Designing a minibinder for a universal stress protein

The target is a universal stress protein from Pseudomonadota.

Target sequence: MYQKILVPVDGSITSNSALQEAVKLAKRLDACLELVYVYEDAIYLVDENYFNYEELQKTIHSSSEKILAEAAAVVSASGIPVETRLVQSNNERIASLLVKEAERWQAELIVIGTHGHSGFSRLLLGSVAEGVVRMASIPVLLIRGARD

Starting binder sequence: NERERKRRLFRKLVKESFELVREFAEKYGVDEDYLVPVAVDYIRYYRKNIGKKSEEELMKVVRKQKDDIERVAYELYEFRYGDDDDFFRRRRRR

Co-folded model of the target and the binder:
């Protein structure tokens, strides 16, 4: 039961707390993890006339790759089988993409932090987490970070 | 025209967002890559609201962005170098 656990990551302290809980759970269940990072393509973030588009795209992609790789290294160091998935948003909602990825990978559980990295989310409290809970057909474990 | 004025404001907001990332990454000695997602969240907000909010309203959000980027930078610094974090102690001690 719960042999395949999907963990969205975004580099935040809350996301890291969720990842640490997922590692603990995976050890007890002999499960594997898939870490998923959803990133925004620069073309959907800025207008077509943004003159530094290539630099912006490179920055966003490099940031997402690094954060995902470092999270995977932590999981691997704990002896847990881990896969990574970098997903481009293409102007879709992050929650929708996470649920689609859970279906594709046949996840049996999603472990997700309640909040992302910005205080801006006070008004959008847990919008990604809320969306995942509403849309997922599998259990979702919500993890509160130290700074709630 | 007004459309071009809004595009210039948006580009300025994007530029300022990454200037804040560089500023606070340098100030706290943390990796810029961990601050980029915060900037992207705010840039998404600006894109959705550039035609709906006044420049004054958007500049208030810029102040909030600055506070958030600094807070995340400080949290990353504390998490990495804080004496209370067992994760950092294990990595340093092996």
């Amino acid at each position: 039961m719960y042999q395949k656990i999907l963990v969205p990551v975004d580099g935040s302290i809350t996301s890291n707390s969720a990842l640490q809980e997922a590692v603990k759970l995976a050890k007890r269940l002999d499960a594997c993890l898939e870490l998923v990072y959803v990133y925004e393509d620069a073309i959907y973030l800025v207008d077509e006339n943004y003159f530094n588009y290539e630099e912006l795209q490179k920055t966003i992609h490099s940031s997402s790759e690094k954060i995902l790789a470092e999270a995977a290294a932590v999981v691997s160091a704990s002896g847990i089988p881990v896969e990574t998935r970098l997903v481009q948003s293409n102007n879709e909602r992050i929650a929708s993409l996470l649920v689609k990825e859970a279906e594709r990978w046949q996840a049996e559980l999603i472990v997700i932090g309640t909040h992302g990295h910005s205080g801006f989310s006070r008004l959008l409290l847990g919008s990604v987490a809320e969306g995942v809970v509403r849309m997922a057909s599998i259990p979702v474990l919500l993890i509160r970070g130290a700074r709630d | 025209n007004e459309r071009e004025r809004k595009r210039r404001l948006f580009r300025k907001l994007v530029k300022e967002s990454f200037e804040l990332v560089r500023e606070f990454a340098e100030k706290y000695g943390v990796d810029e890559d961990y601050l980029v997602p915060v900037a992207v969240d705010y840039i998404r907000y600006y894109r959705k609201n550039i035609g709906k909010k006044s420049e004054e309203e958007l500049m208030k959000v810029v102040r909030k962005q600055k506070d958030d980027i600094e807070r995340v930078a400080y949290e990353l610094y504390e998490f990495r170098y804080g004496d209370d974090d067992d994760f950092f102690r294990r990595r340093r001690r092996r």

All structures and binding effects described here are computed predictions, and none has been measured.

1. Problem: Binder E75 touches target I13 and forms a salt bridge with target R147, while binder F87 rests on target V74. Explain what E75V+F87Y does to binding. Solution: It is predicted to impair binding, so the starting design remains the running best. V75 keeps the I13 contact but cannot pair with a charge, and Y87 finds no steady partner. Either loss may matter, and this variant cannot separate them.

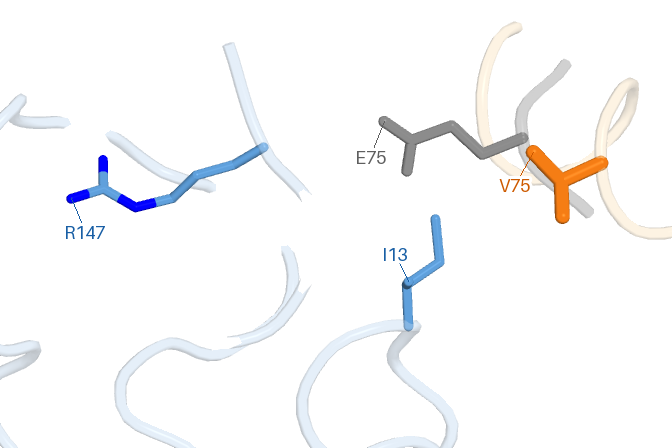
E75V near target I13 and R147, with the old side chain gray, the new one orange and target residues blue. Dashes in these pictures mark polar contacts in a single prediction; some don't hold up in repeat predictions, and the text doesn't count them.

2. Problem: Binder F79 lies against target I13, and binder R80 has no steady target contact. Does F79L+R80A bind less well than the running best? Solution: No, it is predicted to bind about as well, and is not kept. Leucine still covers I13, so a ring seems unnecessary. The salt bridge from binder E75 to target R147 also disappears, suggesting that it contributes little.

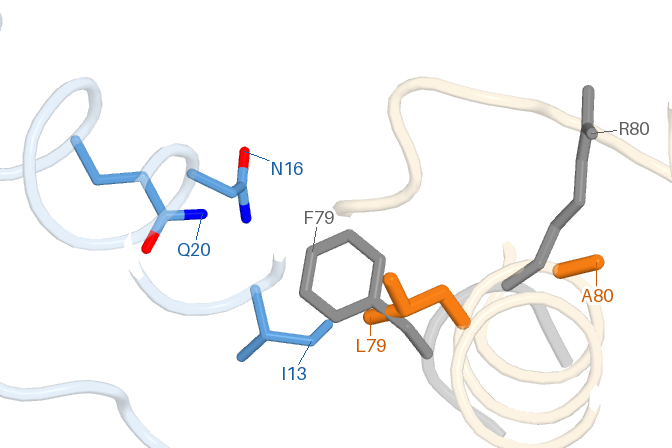
F79L+R80A with target I13, N16 and Q20.

3. Problem: Binder F87 touches target V74. True or false: compared with the running best, F87A changes binding very little. Solution: True, by prediction, and the running best stands. Alanine makes no steady target contact, so the ring's packing on V74 appears dispensable.

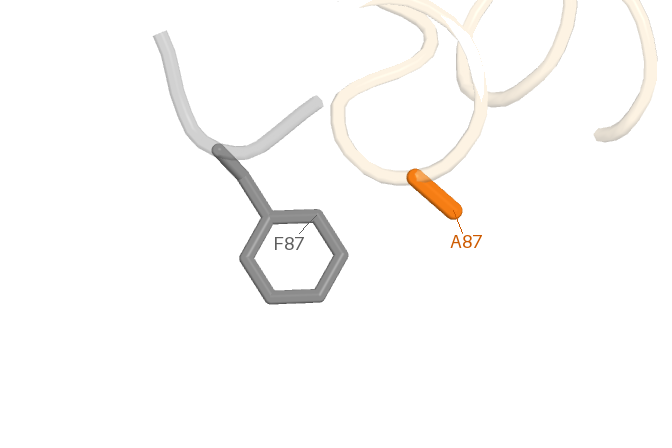
F87A, with the old binder laid onto the new pose and no target residue close enough to draw.

4. Problem: Binder F10, V14 and F18 touch target V46, Y50 and L56, respectively. Binder R47 lies along target L45 and hydrogen-bonds to its backbone. Tell me whether F10L+V14L+F18Y+R47K affects binding. Solution: It seems to: predicted binding weakens, and the variant is dropped. L10 loses steady contact, L14 moves to target V46, Y18 only grazes target E55, and K47 brushes target I43, Y44 and L45. Looser packing on this hydrophobic stretch is a plausible cause, though no single substitution can be blamed.

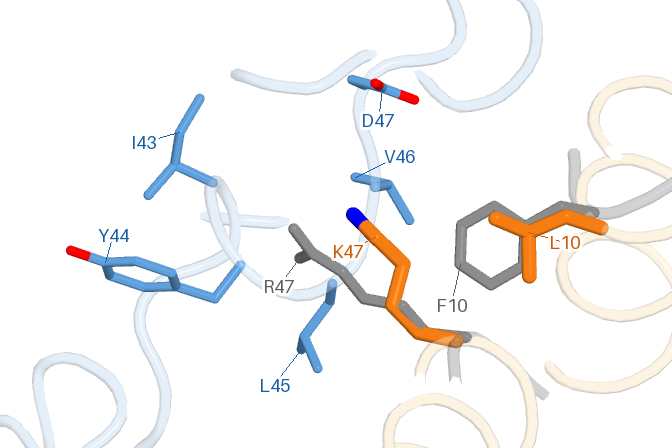
R47K and F10L with target I43, Y44, L45, V46 and D47.

5. Problem: Binder D68 sits against target S118 and G119, hydrogen-bonding to the G119 backbone. Binder R71 touches the like-charged target R147. Is this binder improved by D68P+R71L? Solution: It appears not; predicted binding worsens, and neither substitution is kept. L71 removes the like-charge pairing and reaches target I13. P68 stays against the loop but loses the hydrogen bond, and binder K64 leaves target F120. Proline may disturb the binder's third helix enough to outweigh any benefit from leucine.

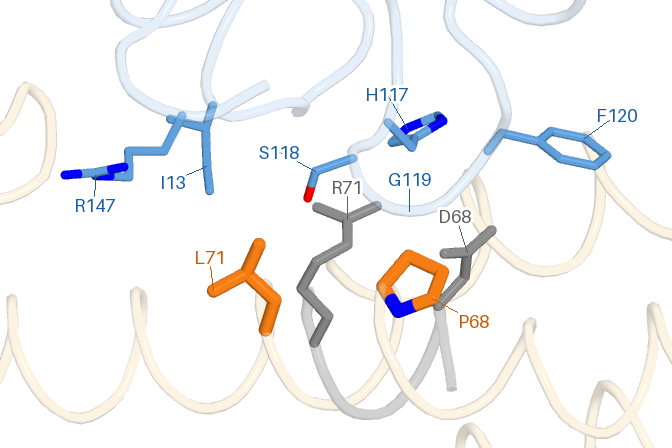
D68P+R71L with target I13, H117, S118, G119, F120 and R147.

6. Problem: Binder R11 rests against target Y50. Could R11H weaken the interaction? Solution: Unlikely; it should stay similar, leaving the running best in place. Histidine also lies against Y50, so this contact probably does not need arginine's length or charge.

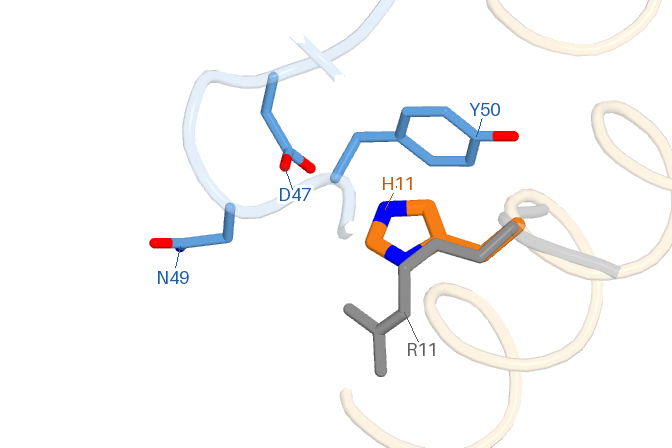
R11H with target D47, N49 and Y50.

7. Problem: Binder Y34 touches target G11, I67 and E70 and hydrogen-bonds to E70. Binder R47 and D68 bond to the backbones of target L45 and G119, and binder F87 touches target V74. Explain what Y34K+R47K+D68P+F87Y does to binding. Solution: It is predicted to impair binding severely and is discarded. K34 forms a salt bridge with E70 but gives up the ring's packing. K47 bonds to the backbone of target Y44 instead, P68 loses its hydrogen bond, and Y87 has no steady partner. Losing the ring may be costly, but the other three substitutions have each appeared in variants predicted to be weaker.

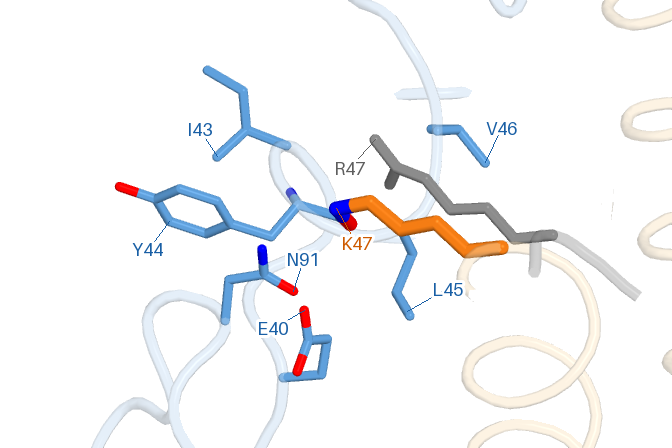
R47K with target E40, I43, Y44, L45, V46 and N91.

8. Problem: Binder R11 touches target Y50, and binder F79 touches target I13. Does R11S+F79L bind less well than the running best? Solution: No, the prediction is about the same, and nothing is carried forward. Even serine reaches Y50, while L79 only skims I13. Neither site seems to demand a large side chain.

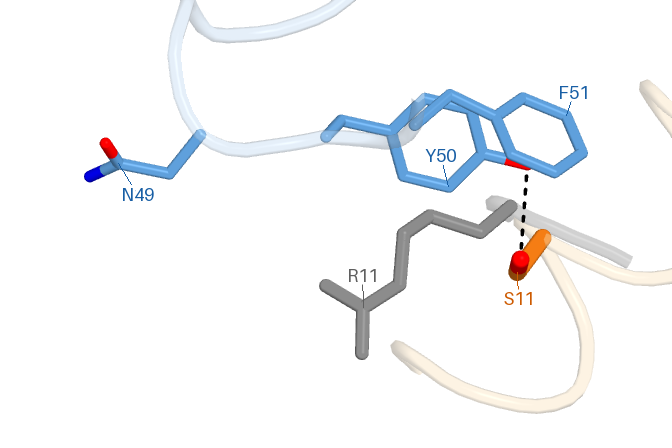
R11S with target N49, Y50 and F51.

9. Problem: Binder F10 touches target V46, binder R11 touches target Y50, and binder P37 fits against target I67 and H117. Binder L76 has no steady target contact. True or false: F10I+R11K+P37E+L76M changes binding very little. Solution: False; predicted binding deteriorates sharply, and the variant is rejected. The binder cannot be placed reliably, so there are no new contacts to interpret. P37E is one suspect, since it puts a charge where a compact nonpolar ring sat, but it is not tested alone.

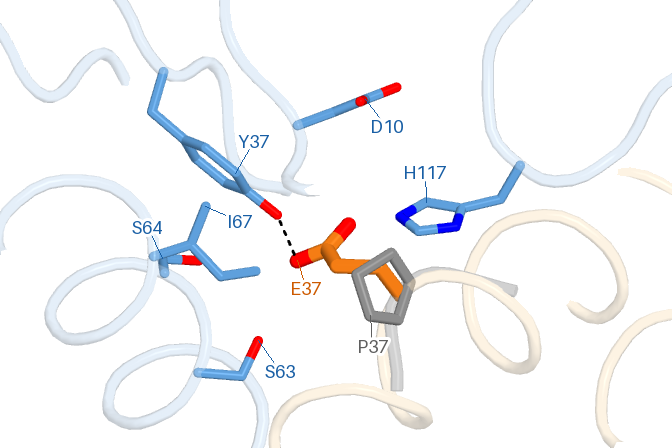
P37E with target D10, Y37, S63, S64, I67 and H117.

10. Problem: Binder R44 forms a salt bridge with target E40. Tell me whether R44K affects binding. Solution: It doesn't appear to in the prediction, so R44 stays. Lysine preserves the salt bridge and also lies against target L45. Either positive side chain seems to serve.

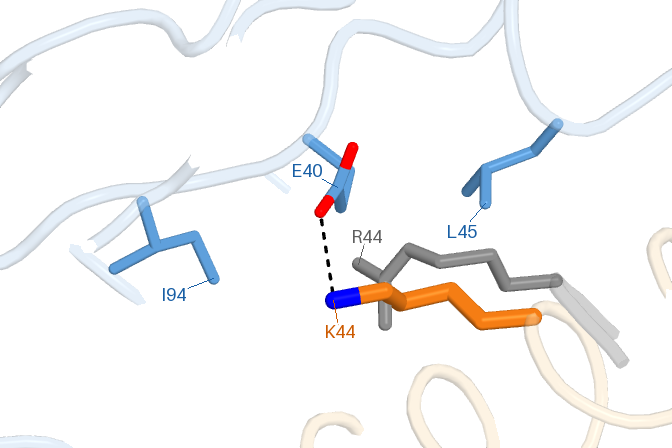
R44K with target E40, L45 and I94.

11. Problem: Binder F18 presses on target L56. Is this binder improved by F18M? Solution: It appears so: predicted binding improves, and this variant becomes the running best. M18 keeps the L56 contact, and a flexible nonpolar chain may fit that leucine better than a rigid ring. Farther away, binder F87 meets target N16, and binder R71 is no longer close to the charge of target R147. These shifts could also contribute.

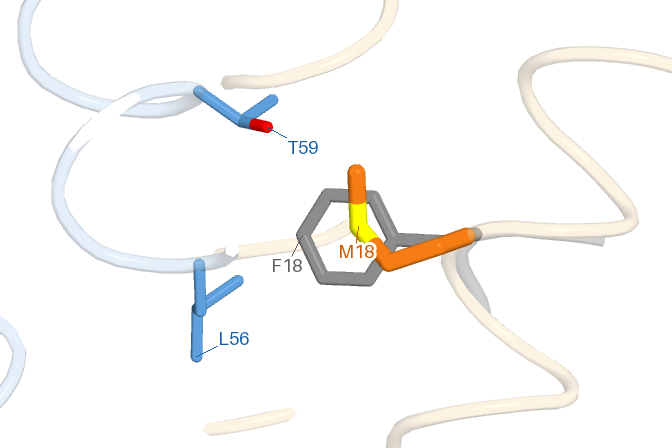
F18M with target L56 and T59.

12. Problem: Binder D33 touches target S63 and K66, with a backbone hydrogen bond to S63 and a salt bridge to K66. Binder Y34 touches target G11, I67 and E70 and hydrogen-bonds to E70. Could D33A+Y34F weaken the interaction? Solution: Unlikely; it should strengthen it, and both substitutions join the running best. A33 keeps the packing and backbone bond without the salt bridge. F34 stays on I67 and E70 but loses G11 and the hydrogen bond. These lost contacts do not explain the gain. Alanine may suit the binder's second helix better, or spare the cost of partly burying a charge.

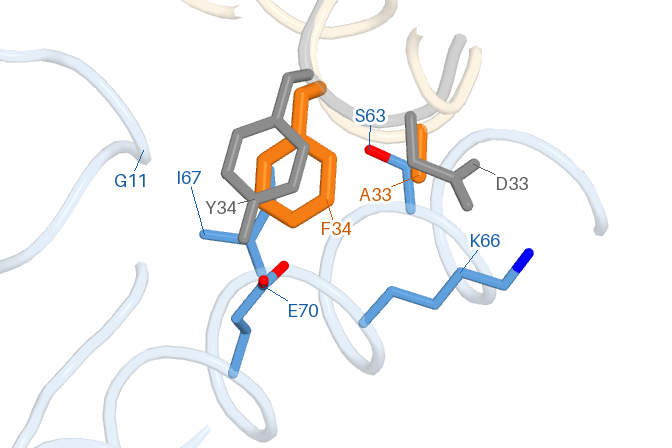
D33A+Y34F with target G11, S63, K66, I67 and E70.

13. Problem: Binder K15 just brushes target Y50, and binder F87 now has no steady target contact. Explain what K15D+F87Q does to binding. Solution: It leaves predicted binding about the same and is not adopted. D15 lies against Y50 and hydrogen-bonds to it, while Q87 has no steady partner. An exposed hydrogen bond may gain little over bonding to water.

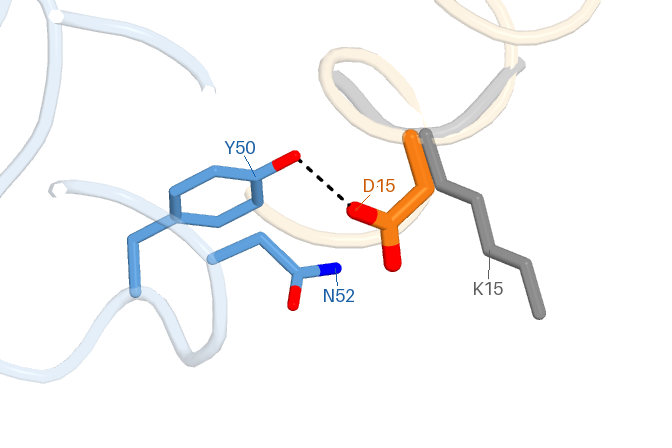
K15D with target Y50 and N52.

14. Problem: Binder F79 touches target I13, and binder D84 has no steady target contact. Does F79V+D84E bind less well than the running best? Solution: No, it is expected to bind about as well, and the running best is unchanged. V79 hardly reaches I13, and E84 gains no steady contact. Again, bulk at binder position 79 seems optional.

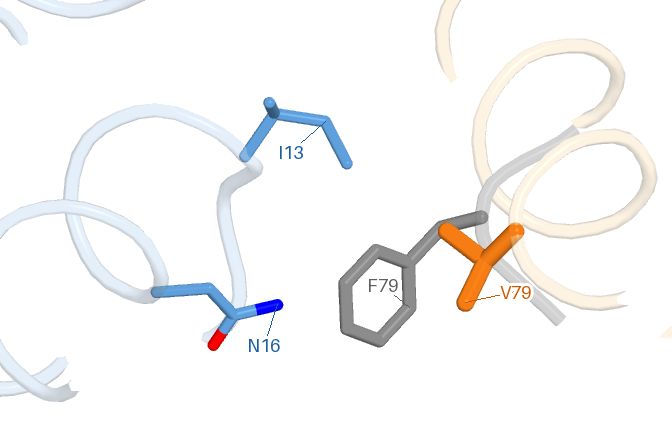
F79V with target I13 and N16.

15. Problem: Binder R11 touches target Y50, which binder K15 only brushes. Binder F34 lies on target I67 and E70, and binder F87 has no steady partner. True or false: R11N+K15D+F34Y+F87Q changes binding very little. Solution: False; predicted binding improves, and all four substitutions enter the running best. N11 stays against Y50, and D15 hydrogen-bonds to target Y50 and N52. Y34 regains target G11 and the hydrogen bond to E70, while Q87 remains without steady contact. Because K15D+F87Q made little difference alone, the gain probably needs R11N, the restored tyrosine or the combination.

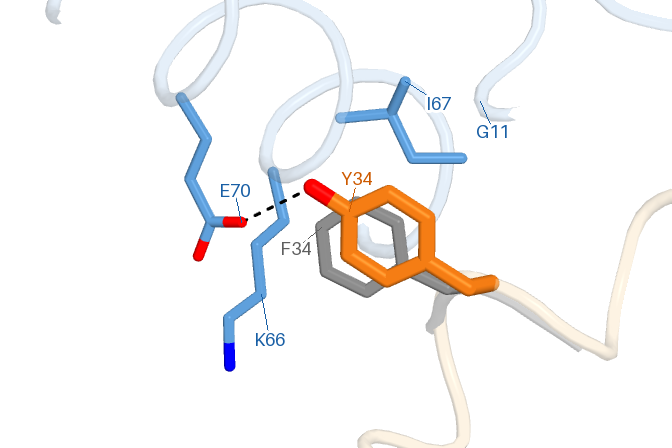
F34Y with target G11, K66, I67 and E70.

16. Problem: Binder N11 touches target Y50, and binder R22 has no steady partner. Binder F79 now grazes target N16, and binder R80 forms a salt bridge with target E70. Tell me whether N11S+R22K+F79L+R80A affects binding. Solution: It doesn't appear to in the prediction, and the variant is set aside. S11 keeps Y50, and L79 skims target I13. K22 gains a salt bridge to target E55 as A80 loses the one to E70. The two changes may cancel, or both may be minor.

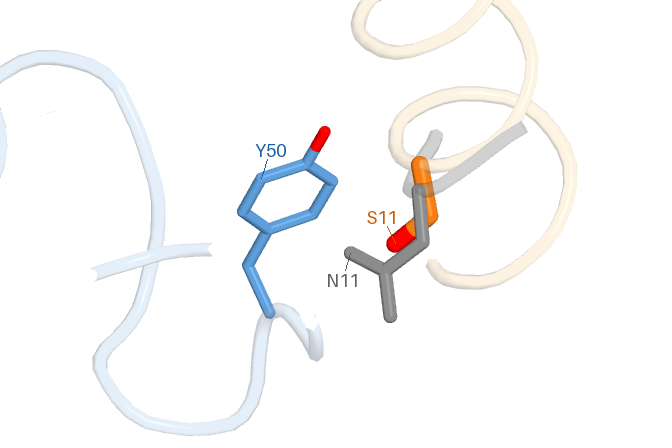
N11S with target Y50.

17. Problem: Binder R47 lies along target L45, and binder F79 grazes target N16. Is this binder improved by R47K+F79V? Solution: It appears not; predicted binding hardly changes, and neither substitution is kept. K47 holds L45 and hydrogen-bonds to the backbone of target Y44, while V79 touches target I13. Lysine seems an adequate replacement, making it a less likely culprit in variants 4 and 7.

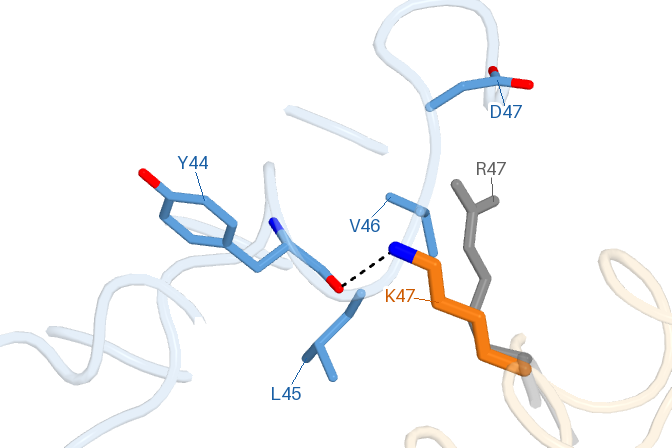
R47K with target Y44, L45, V46 and D47.

18. Problem: Binder V36 fits against target T59, I60 and S63, and binder R47 lies along target L45. Binder E75 and F79 graze target R147 and N16, respectively. Could V36A+R47I+E75K+F79Y weaken the interaction? Solution: Yes, it likely weakens it greatly, and the variant is discarded. The binder shifts, and its F10, N11 and V14 lose contacts with target V46 and Y50. A36 only brushes T59 and S63, and I47 moves to V46. K75 skims target I13 and D148, and Y79 rests on I13 and N16. Lost packing at binder positions 36 and 47 may unseat the binder, though the substitutions are not separated.

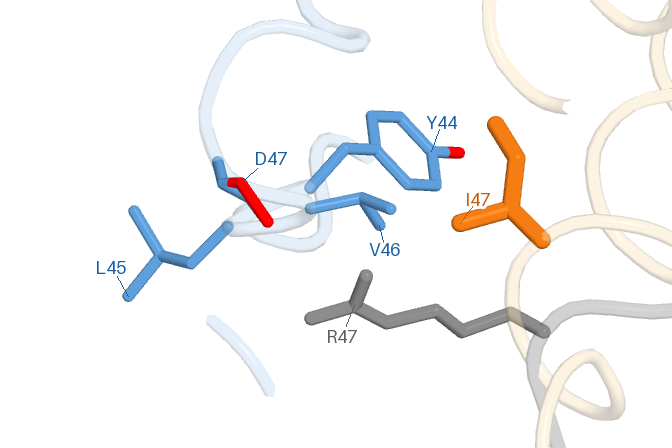
R47I with target Y44, L45, V46 and D47.

The best design overall is variant 15, which differs from the start by R11N+K15D+F18M+D33A+F87Q. It is predicted to bind far better than the starting design, with a confidently modelled interface.

Final binder sequence: NERERKRRLFNKLVDESMELVREFAEKYGVDEAYLVPVAVDYIRYYRKNIGKKSEEELMKVVRKQKDDIERVAYELYEFRYGDDDDQFRRRRRR

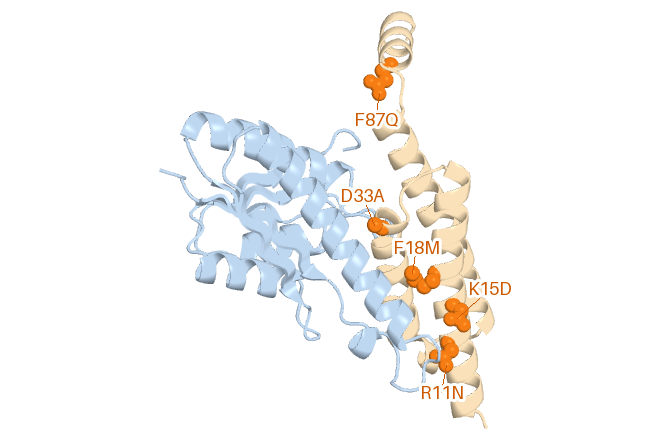
The final complex, with the target pale blue, the binder pale orange and side chains that differ from the start shown as orange spheres.

What does this target want from a binder? The predictions favor nonpolar packing along the binder's first two helices. In the first, F10 and V14 cover target L45, V46 and Y50, and M18 meets target L56. F18M is the only substitution predicted to help on its own. Binder D15 adds hydrogen bonds to target Y50 and N52, while position 11 accepts varied polar side chains.

In the second helix, the predictions favor alanine at 33 against target S63 and K66, an aromatic ring at 34 on target I67 and E70, and valine at 36 against target T59, I60 and S63. Arginine or lysine suits position 44, beside target E40, and position 47, along target L45. Several other contacts persist without being tested: binder V40 and I43 on target L45, V38 and D41 on target H117, Y42 and Y45 on target F120, and K64 on the backbone of target G119. Binder positions 79 and 80 seem tolerant, and 87 accepts alanine or glutamine.

The predictions argue against lysine at 34, alanine at 36, glutamate at 37, isoleucine at 47, proline at 68 and replacing F10 or E75, although each warning comes from variants with several substitutions. Overall, they favor preserving close packing over adding salt bridges.